The target is a monooxygenase from Alphaproteobacteria.

Target sequence: MSGFYVLAVPEFASLIDAAIKSGASKVHPRRGYYQLVEFDSEIEIWRRDTHMNEAVWYGCLTGGLDGKIAHFDADRLKLVATNEPILGAASA

Starting minibinder sequence: GEEALEILREYPPDDPEIDVPVRLVVAQRKDPGFKRAAAEVLKEMLAESRPQQVRNALIVALKFLGEPGELRELLREYAAENQIARAILSN

Predicted structure:
């Protein structure tokens, strides 16, 4: 239900691989310029697992996302589903 | 140098494939003259109406130009409307 759109160029192939290893629920074939990578409740991807330099890495989300960014820095990317509680949600 | 600036200007402004080439050009060069000129080109590109994906790519490229303070203020404007820009600026 949630996902992010990865630009379908060789420099991002390793991001797709890392997303799969990190628990992506589905990787779609290329549609136009992008591949949609779905995840269920969350996904966390470490840059070290992609072998990307920072300049390429910060492009991980340029295609957009259906979800929320919990964390995104030089080392890791964490996305959560849009319907996940953030703060002030009823105790579960 | 000047070949890099020409590359920036020659990319179709609405083509998402501008993403990596533009960013690598600006991230690899440390010359202050180049950085200033590149910042002006990217700022001009952002001032026009663009597909959101292209705007995101340009914002990431501006991050790697470093300091001029004016560009940091511009990026903050986009952060108010764009969670991707907010995340990039936070880190």
């Amino acid at each position: 239900m949630s996902g992010f759109y990865v630009l379908a160029v060789p420099e991002f192939a390793s991001l797709i691989d890392a997303a799969i290893k990190s628990g992506a629920s589905k990787v779609h074939p290329r549609r136009g310029y992008y591949q949609l990578v779905e995840f269920d409740s969350e996904i966390e991807i470490w840059r070290r697992d992609t072998h990307m330099n920072e300049a390429v890495w910060y492009g991980c989300l340029t295609g957009g996302l259906d979800g929320k960014i919990a964390h995104f820095d030089a080392d890791r990317l964490k996305l959560v589903a849009t319907n996940e509680p953030i703060l002030g949600a009823a105790s579960a | 140098g000047e070949e890099a600036l020409e590359i920036l200007r020659e990319y179709p402004p609405d083509d998402p494939e501008i993403d990596v080439p533009v960013r690598l050009v600006v991230a690899q060069r440390k010359d202050p003259g180049f950085k200033r000129a590149a910042a002006e080109v990217l700022k001009e590109m952002l001032a026009e109406s663009r597909p959101q994906q292209v705007r995101n790519a340009l914002i990431v490229a501006l991050k790697f130009l470093g300091e001029p303070g004016e560009l940091r203020e511009l990026l903050r404007e986009y952060a108010a409307e764009n969670q991707i820009a907010r995340a990039i600026l936070s880190n």

All structures, and all judgments of whether a substitution strengthens, weakens or maintains binding, are computed rather than measured.

The first mutant changes the binder's E to D at position 17, in helix 2, and A to G at position 47, in helix 3. E17 forms a salt bridge with target R30 and rests against target Y33, while A47 has no persistent target contact. Predicted binding is stronger, and the mutant becomes the template, the design on which further substitutions are made. D17 keeps Y33 but gives up the salt bridge. Binder D15 gains a hydrogen bond to Y33, binder R23 trades its hydrogen bond to target A55 for contact with target E11, and binder V20 leaves target E11 and F12. The shorter acid may let helix 2 settle differently, although G47 could also contribute.

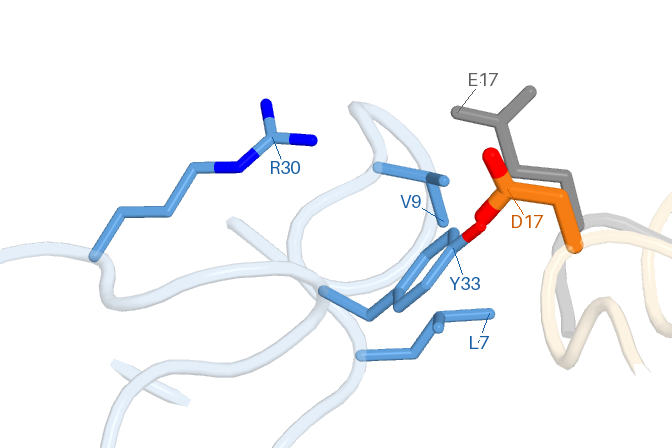
E to D at position 17, with the old side chain in gray, the new one in orange, and target L7, V9, R30 and Y33 in blue. Dashes in these pictures mark polar contacts in a single prediction; only those that persist from model to model count as bonds in the text.

R to M at position 23 is paired with V to I at position 60, in helix 4. R23 makes a salt bridge with target E11 and touches target V56, and V60 lies against target Y58. This mutant ranks far worse than the template. I60 retains Y58, but M23 has no lasting contact, the binder shifts, and its D15 and P16 leave target Y33. Loss of the salt bridge is a plausible cause.

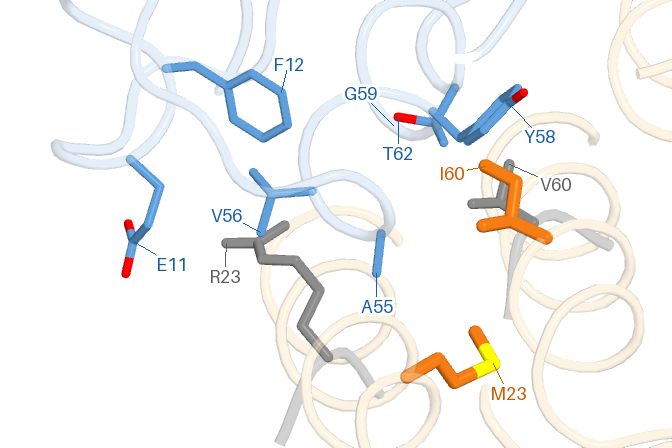
R to M at position 23 and V to I at position 60, with target E11, F12, V56 and Y58.

Another mutant combines R to F at position 23, the partner of target E11, with F to N at position 64, where the helix 4 ring covers target E54, A55 and Y58. Predicted binding is much weaker. F23 finds no stable partner, and N64 keeps only A55, hydrogen bonding to its backbone. New contacts elsewhere, including binder L24 with target F12, apparently cannot replace the charge pair and the aromatic surface.

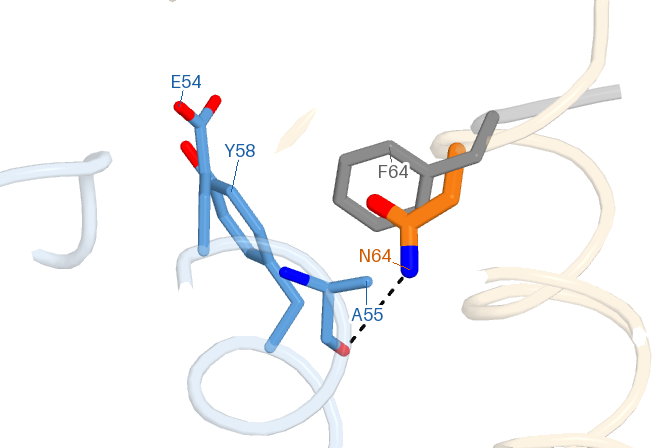
F to N at position 64, beside target E54, A55 and Y58.

Q to L at position 52 accompanies A to M at position 87. Q52, in helix 4, does not consistently reach the target, whereas A87, in helix 6, touches target F72. The pair ranks worse. L52 remains unengaged, M87 reaches target Y58 as well as F72, and binder N91 loses a hydrogen bond to Y58. Methionine may crowd this spot, but the contacts do not clearly explain the decline.

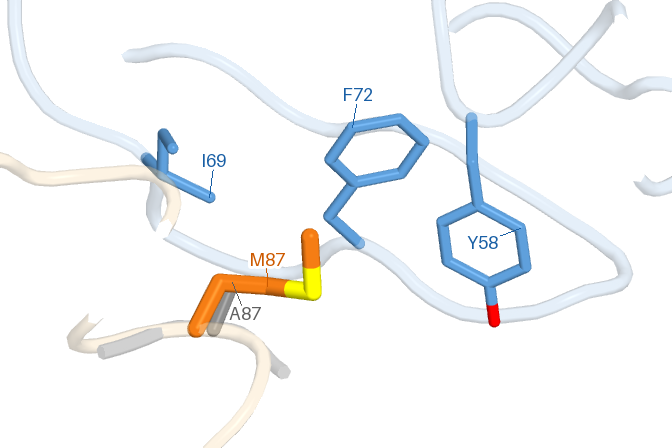
A to M at position 87, with target Y58, I69 and F72.

The next substitutions are E to V at position 77, a helix 5 site without regular target contact, and I to L at position 84, where helix 6 meets target L61. The mutant is predicted to bind better, and both substitutions enter the template. V77 stays out of contact, while L84 touches target F72 in addition to L61. Leucine branches farther from the backbone, which may suit this hydrophobic patch, though its effect is not isolated. The bond from binder N91 to target Y58 disappears here too, suggesting that it is dispensable.

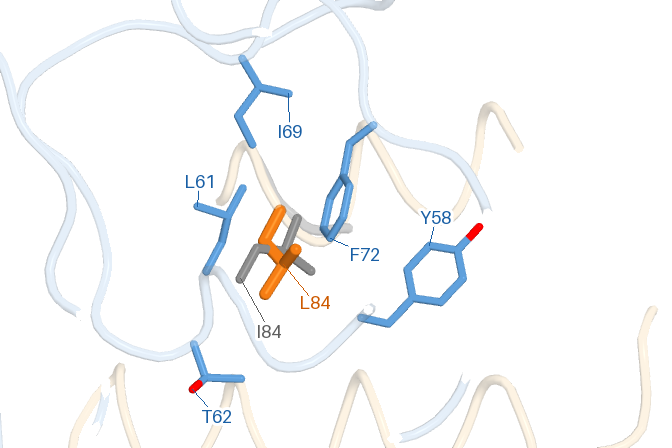
I to L at position 84, among target Y58, L61, T62, I69 and F72.

R to D at position 23 comes with N to R at position 56, in helix 4. In this template R23 pairs with target E11 and touches target F12 and V56, while N56 hydrogen bonds to the backbone of target T62. Predicted binding is far weaker, and the binder cannot be placed reliably. An acid near E11 would be expected to repel it, and a long arginine may be unable to reproduce the backbone bond.

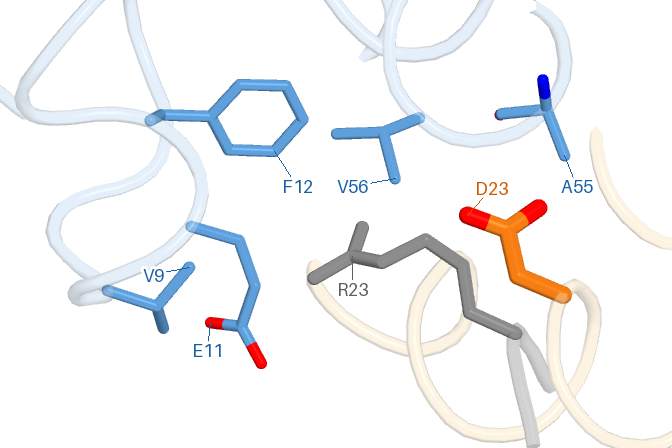
R to D at position 23, overlaid on the template's pose, with target E11, F12, A55 and V56.

A further mutant carries F to V at position 64 and A to F at position 87. F64 spans target E54, A55 and Y58, and A87 sits against target I69 and F72. It ranks far below the template. V64 holds only A55, while F87 adds target A70 and H71. The extra contact probably fails to offset the lost ring at position 64, and bulk at position 87 may carry its own cost.

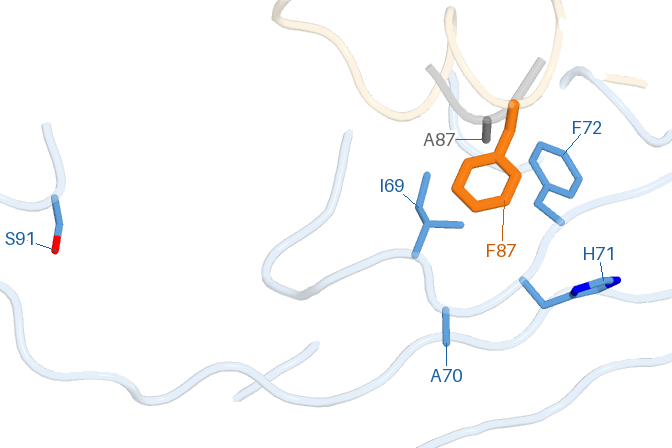
A to F at position 87, with target I69, A70, H71 and F72.

D to F at position 17 is tested with Q to N at position 83. D17 touches target Y33. Q83, in helix 6, lies along target L65, K68 and I69 and hydrogen bonds to the target backbone at G67 and I69. The mutant is predicted to bind much worse. F17 spreads over target L7, V9 and Y33, but the binder moves, its D15 loses Y33, and N83 only grazes target L65 and D66. Asparagine, one carbon shorter, likely cannot reach the backbone groups that glutamine engages.

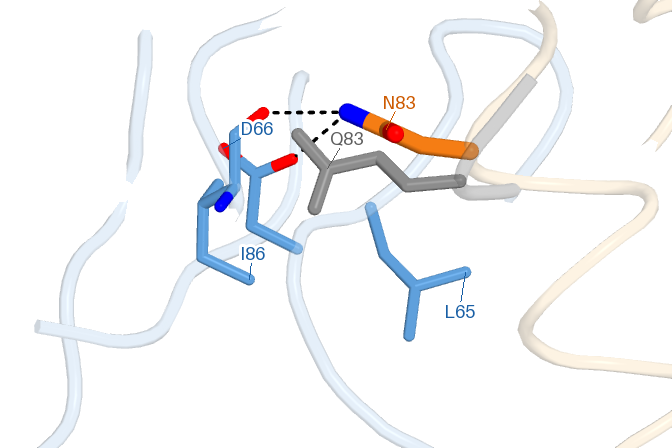
Q to N at position 83, with the template overlaid on the mutant's pose, near target L65, D66 and I86.

The same sites then receive D to E at position 17, beside target Y33, and Q to D at position 83, which bonds to target G67 and I69. Predicted binding is again far weaker. E17 keeps Y33, binder D15 loses its hydrogen bond to that ring, and D83 merely brushes I69. Position 83 is the likelier cause, since aspartate is short and lacks the amide that lets glutamine both donate and accept hydrogen bonds.

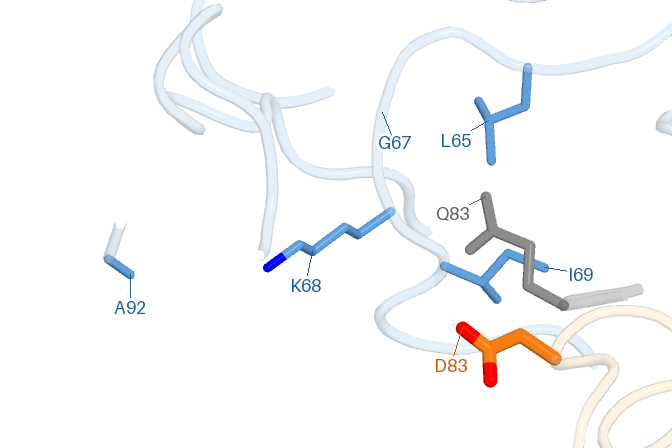
Q to D at position 83, with target L65, G67, K68 and I69.

A to L at position 87 is combined with N to F at position 91, the binder's C terminus. A87 contacts target I69 and F72, while N91 hydrogen bonds to the F72 backbone and touches target D73. The mutant ranks far worse and yields no dependable model of the complex. Crowding at position 87 would fit the earlier enlargements there, and phenylalanine also removes a polar side chain next to D73.

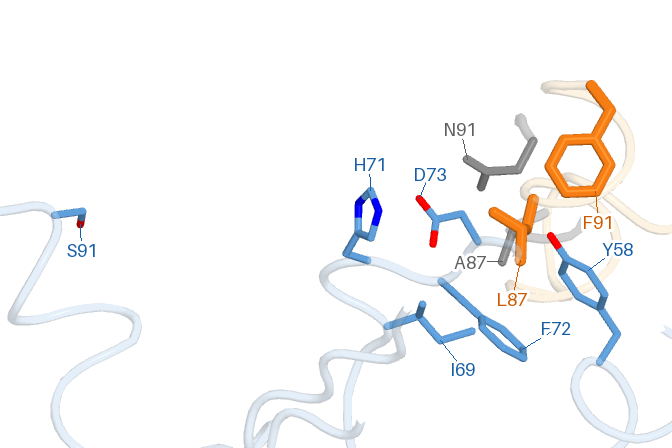
A to L at position 87 and N to F at position 91, with target I69, H71, F72 and D73.

Within helix 4, N to T at position 56 joins K to S at position 63. N56 bonds to the backbone of target T62, and K63 leans on target Y58. Much weaker binding is predicted, with the binder's placement uncertain. Both replacements are shorter and may fall short of their partners, but their effects cannot be separated.

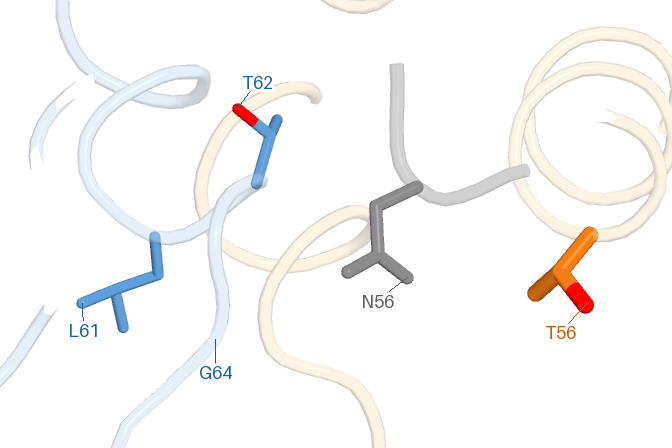
N to T at position 56, overlaid on the template's pose, with target L61, T62 and G64.

A to E at position 57 is made together with N to R at position 91. A57, in helix 4, scarcely reaches target T62, and N91 engages target D73 and the backbone of target F72. This mutant ranks better and becomes the template. E57 rests against T62 and hydrogen bonds to it, while R91 keeps D73 without the backbone bond. Contact with F72 passes from binder A87 to binder I88, and binder D15 loses its hydrogen bond to target Y33. The new bond to T62 and a positive charge near D73 may both help, although R91 shows no salt bridge.

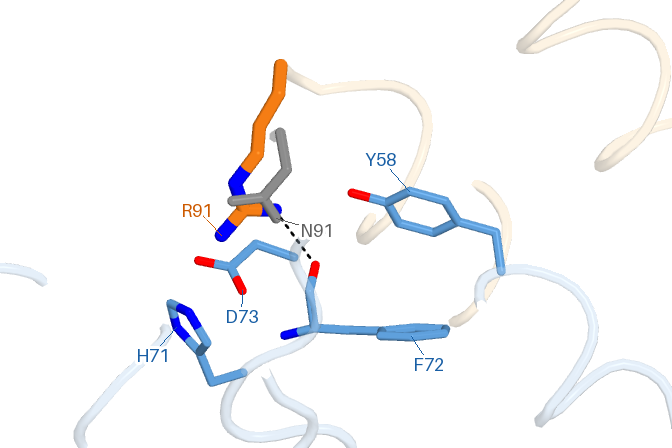
N to R at position 91, with target Y58, H71, F72 and D73.

The following mutant has E to L at position 57 and L to F at position 84. E57 hydrogen bonds to target T62, and L84 now touches target L61, T62 and F72. It is predicted to bind far worse, and no trustworthy arrangement emerges. A leucine side chain cannot bond to T62, which offers one explanation, but this pair alone does not assign the loss.

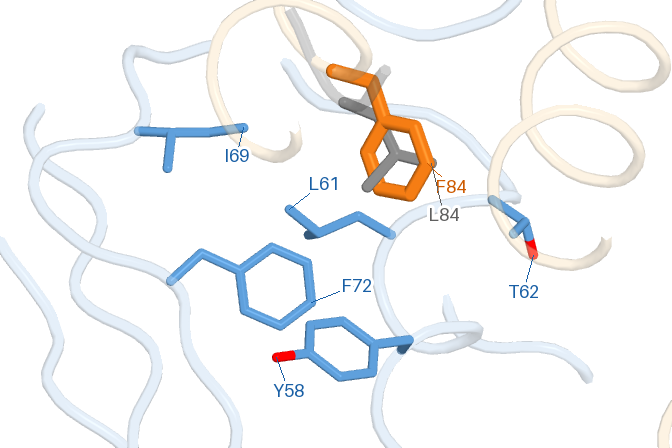
L to F at position 84, with target Y58, L61, T62 and F72.

F to Y at position 64 is coupled with I to W at position 88, in helix 6. Both original residues touch target Y58, with F64 also on target E54 and A55 and I88 on target F72. The ranking is far worse, and the binding geometry is unresolved. The space around Y58 may be too tight for an added hydroxyl, a bulky indole or both.

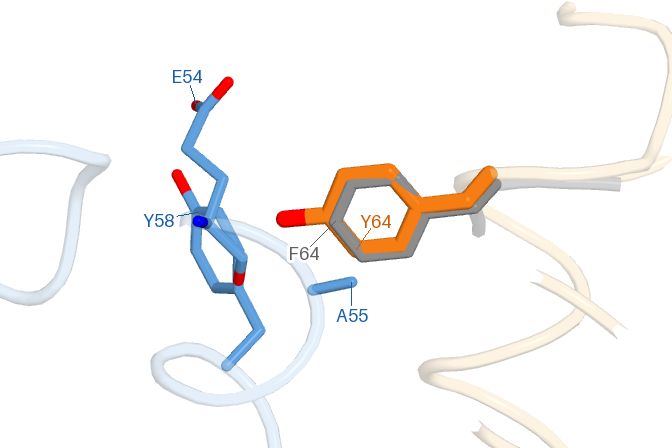
F to Y at position 64, overlaid on the template's pose, with target E54, A55 and Y58.

D to E at position 17, against target Y33, is next paired with N to E at position 56, the partner of the target T62 backbone. Predicted binding is much weaker, with no reliable placement. Glutamate lacks asparagine's side-chain hydrogen bond donor, and the result agrees with the other replacements of N56 in suggesting a need for that amide. The reversion at position 17 may add to the loss.

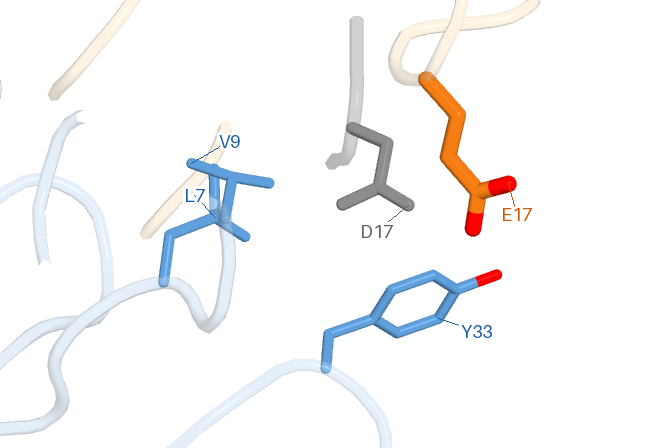
D to E at position 17, overlaid on the template's pose, with target L7, V9 and Y33.

D to E at position 19, in helix 2, accompanies L to F at position 84. D19 touches target L7, and L84 meets target L61, T62 and F72. Predicted binding is essentially unchanged, and the template is retained. F84 keeps the same partners, while E19 gains target F12 but approaches the like charge of target E11, effects that may cancel. Phenylalanine thus appears tolerable at position 84, which points to the removal of E57 as the main liability in the earlier F84 mutant.

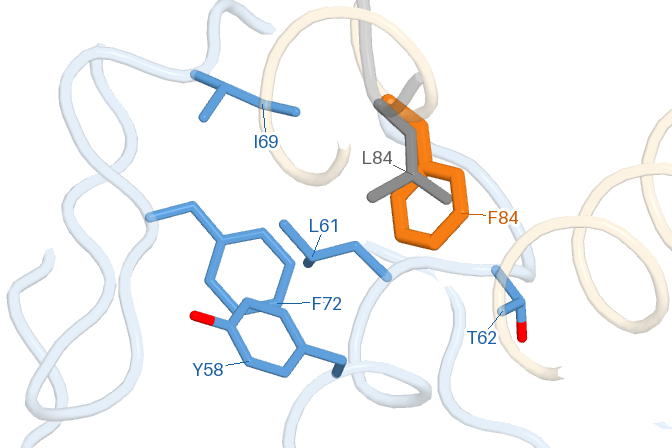
L to F at position 84, surrounded by target Y58, L61, T62, I69 and F72.

D to E at position 17 is also combined with V to F at position 60. D17 contacts target Y33, and V60 contacts target Y58. The mutant ranks far worse and cannot be positioned with confidence. Because the starting design accommodates E17, crowding of Y58 by the large ring is the more probable cause.

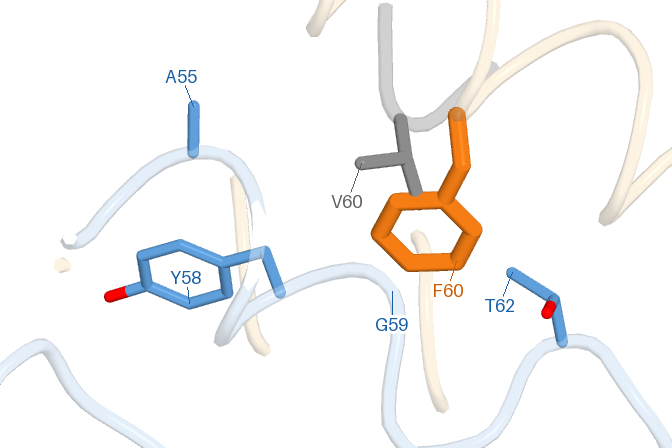
V to F at position 60, with target A55, Y58, G59 and T62.

The best design overall carries E to D at position 17, A to G at position 47, A to E at position 57, E to V at position 77, I to L at position 84 and N to R at position 91. It ranks far better than the starting design, and its interface is predicted with confidence.

Final sequence: GEEALEILREYPPDDPDIDVPVRLVVAQRKDPGFKRAAAEVLKEMLGESRPQQVRNELIVALKFLGEPGELRELLRVYAAENQLARAILSR

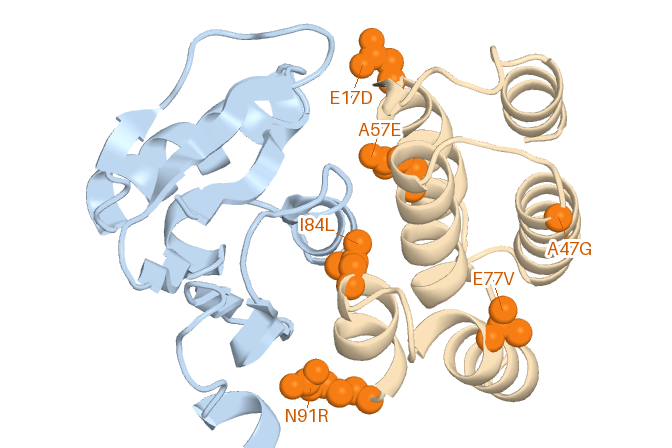
The final complex, with the target in pale blue, the binder in pale orange and the side chains that differ from the start as orange spheres.

The predictions favor a binder that covers target Y58, L61 and F72 with closely fitted nonpolar side chains: valine at position 60, phenylalanine at 64, leucine or possibly phenylalanine at 84, and isoleucine at 88, with a small alanine at 87 against target I69. Around this patch they favor polar groups of suitable reach: binder N56 and E57 for target T62, binder Q83 for the target backbone at G67 and I69, and binder R23 for target E11. At the edges, the preferred design places a short acid at position 17 by target Y33 and arginine at 91 by target D73.

The predictions disfavor removing the positive charge at position 23, replacing the amides at 56 and 83, losing the hydrogen bond at 57, exchanging the phenylalanine at 64, and adding bulk at 60, 87 or 88. Since every mutant carries two substitutions, these preferences for individual positions remain inferences.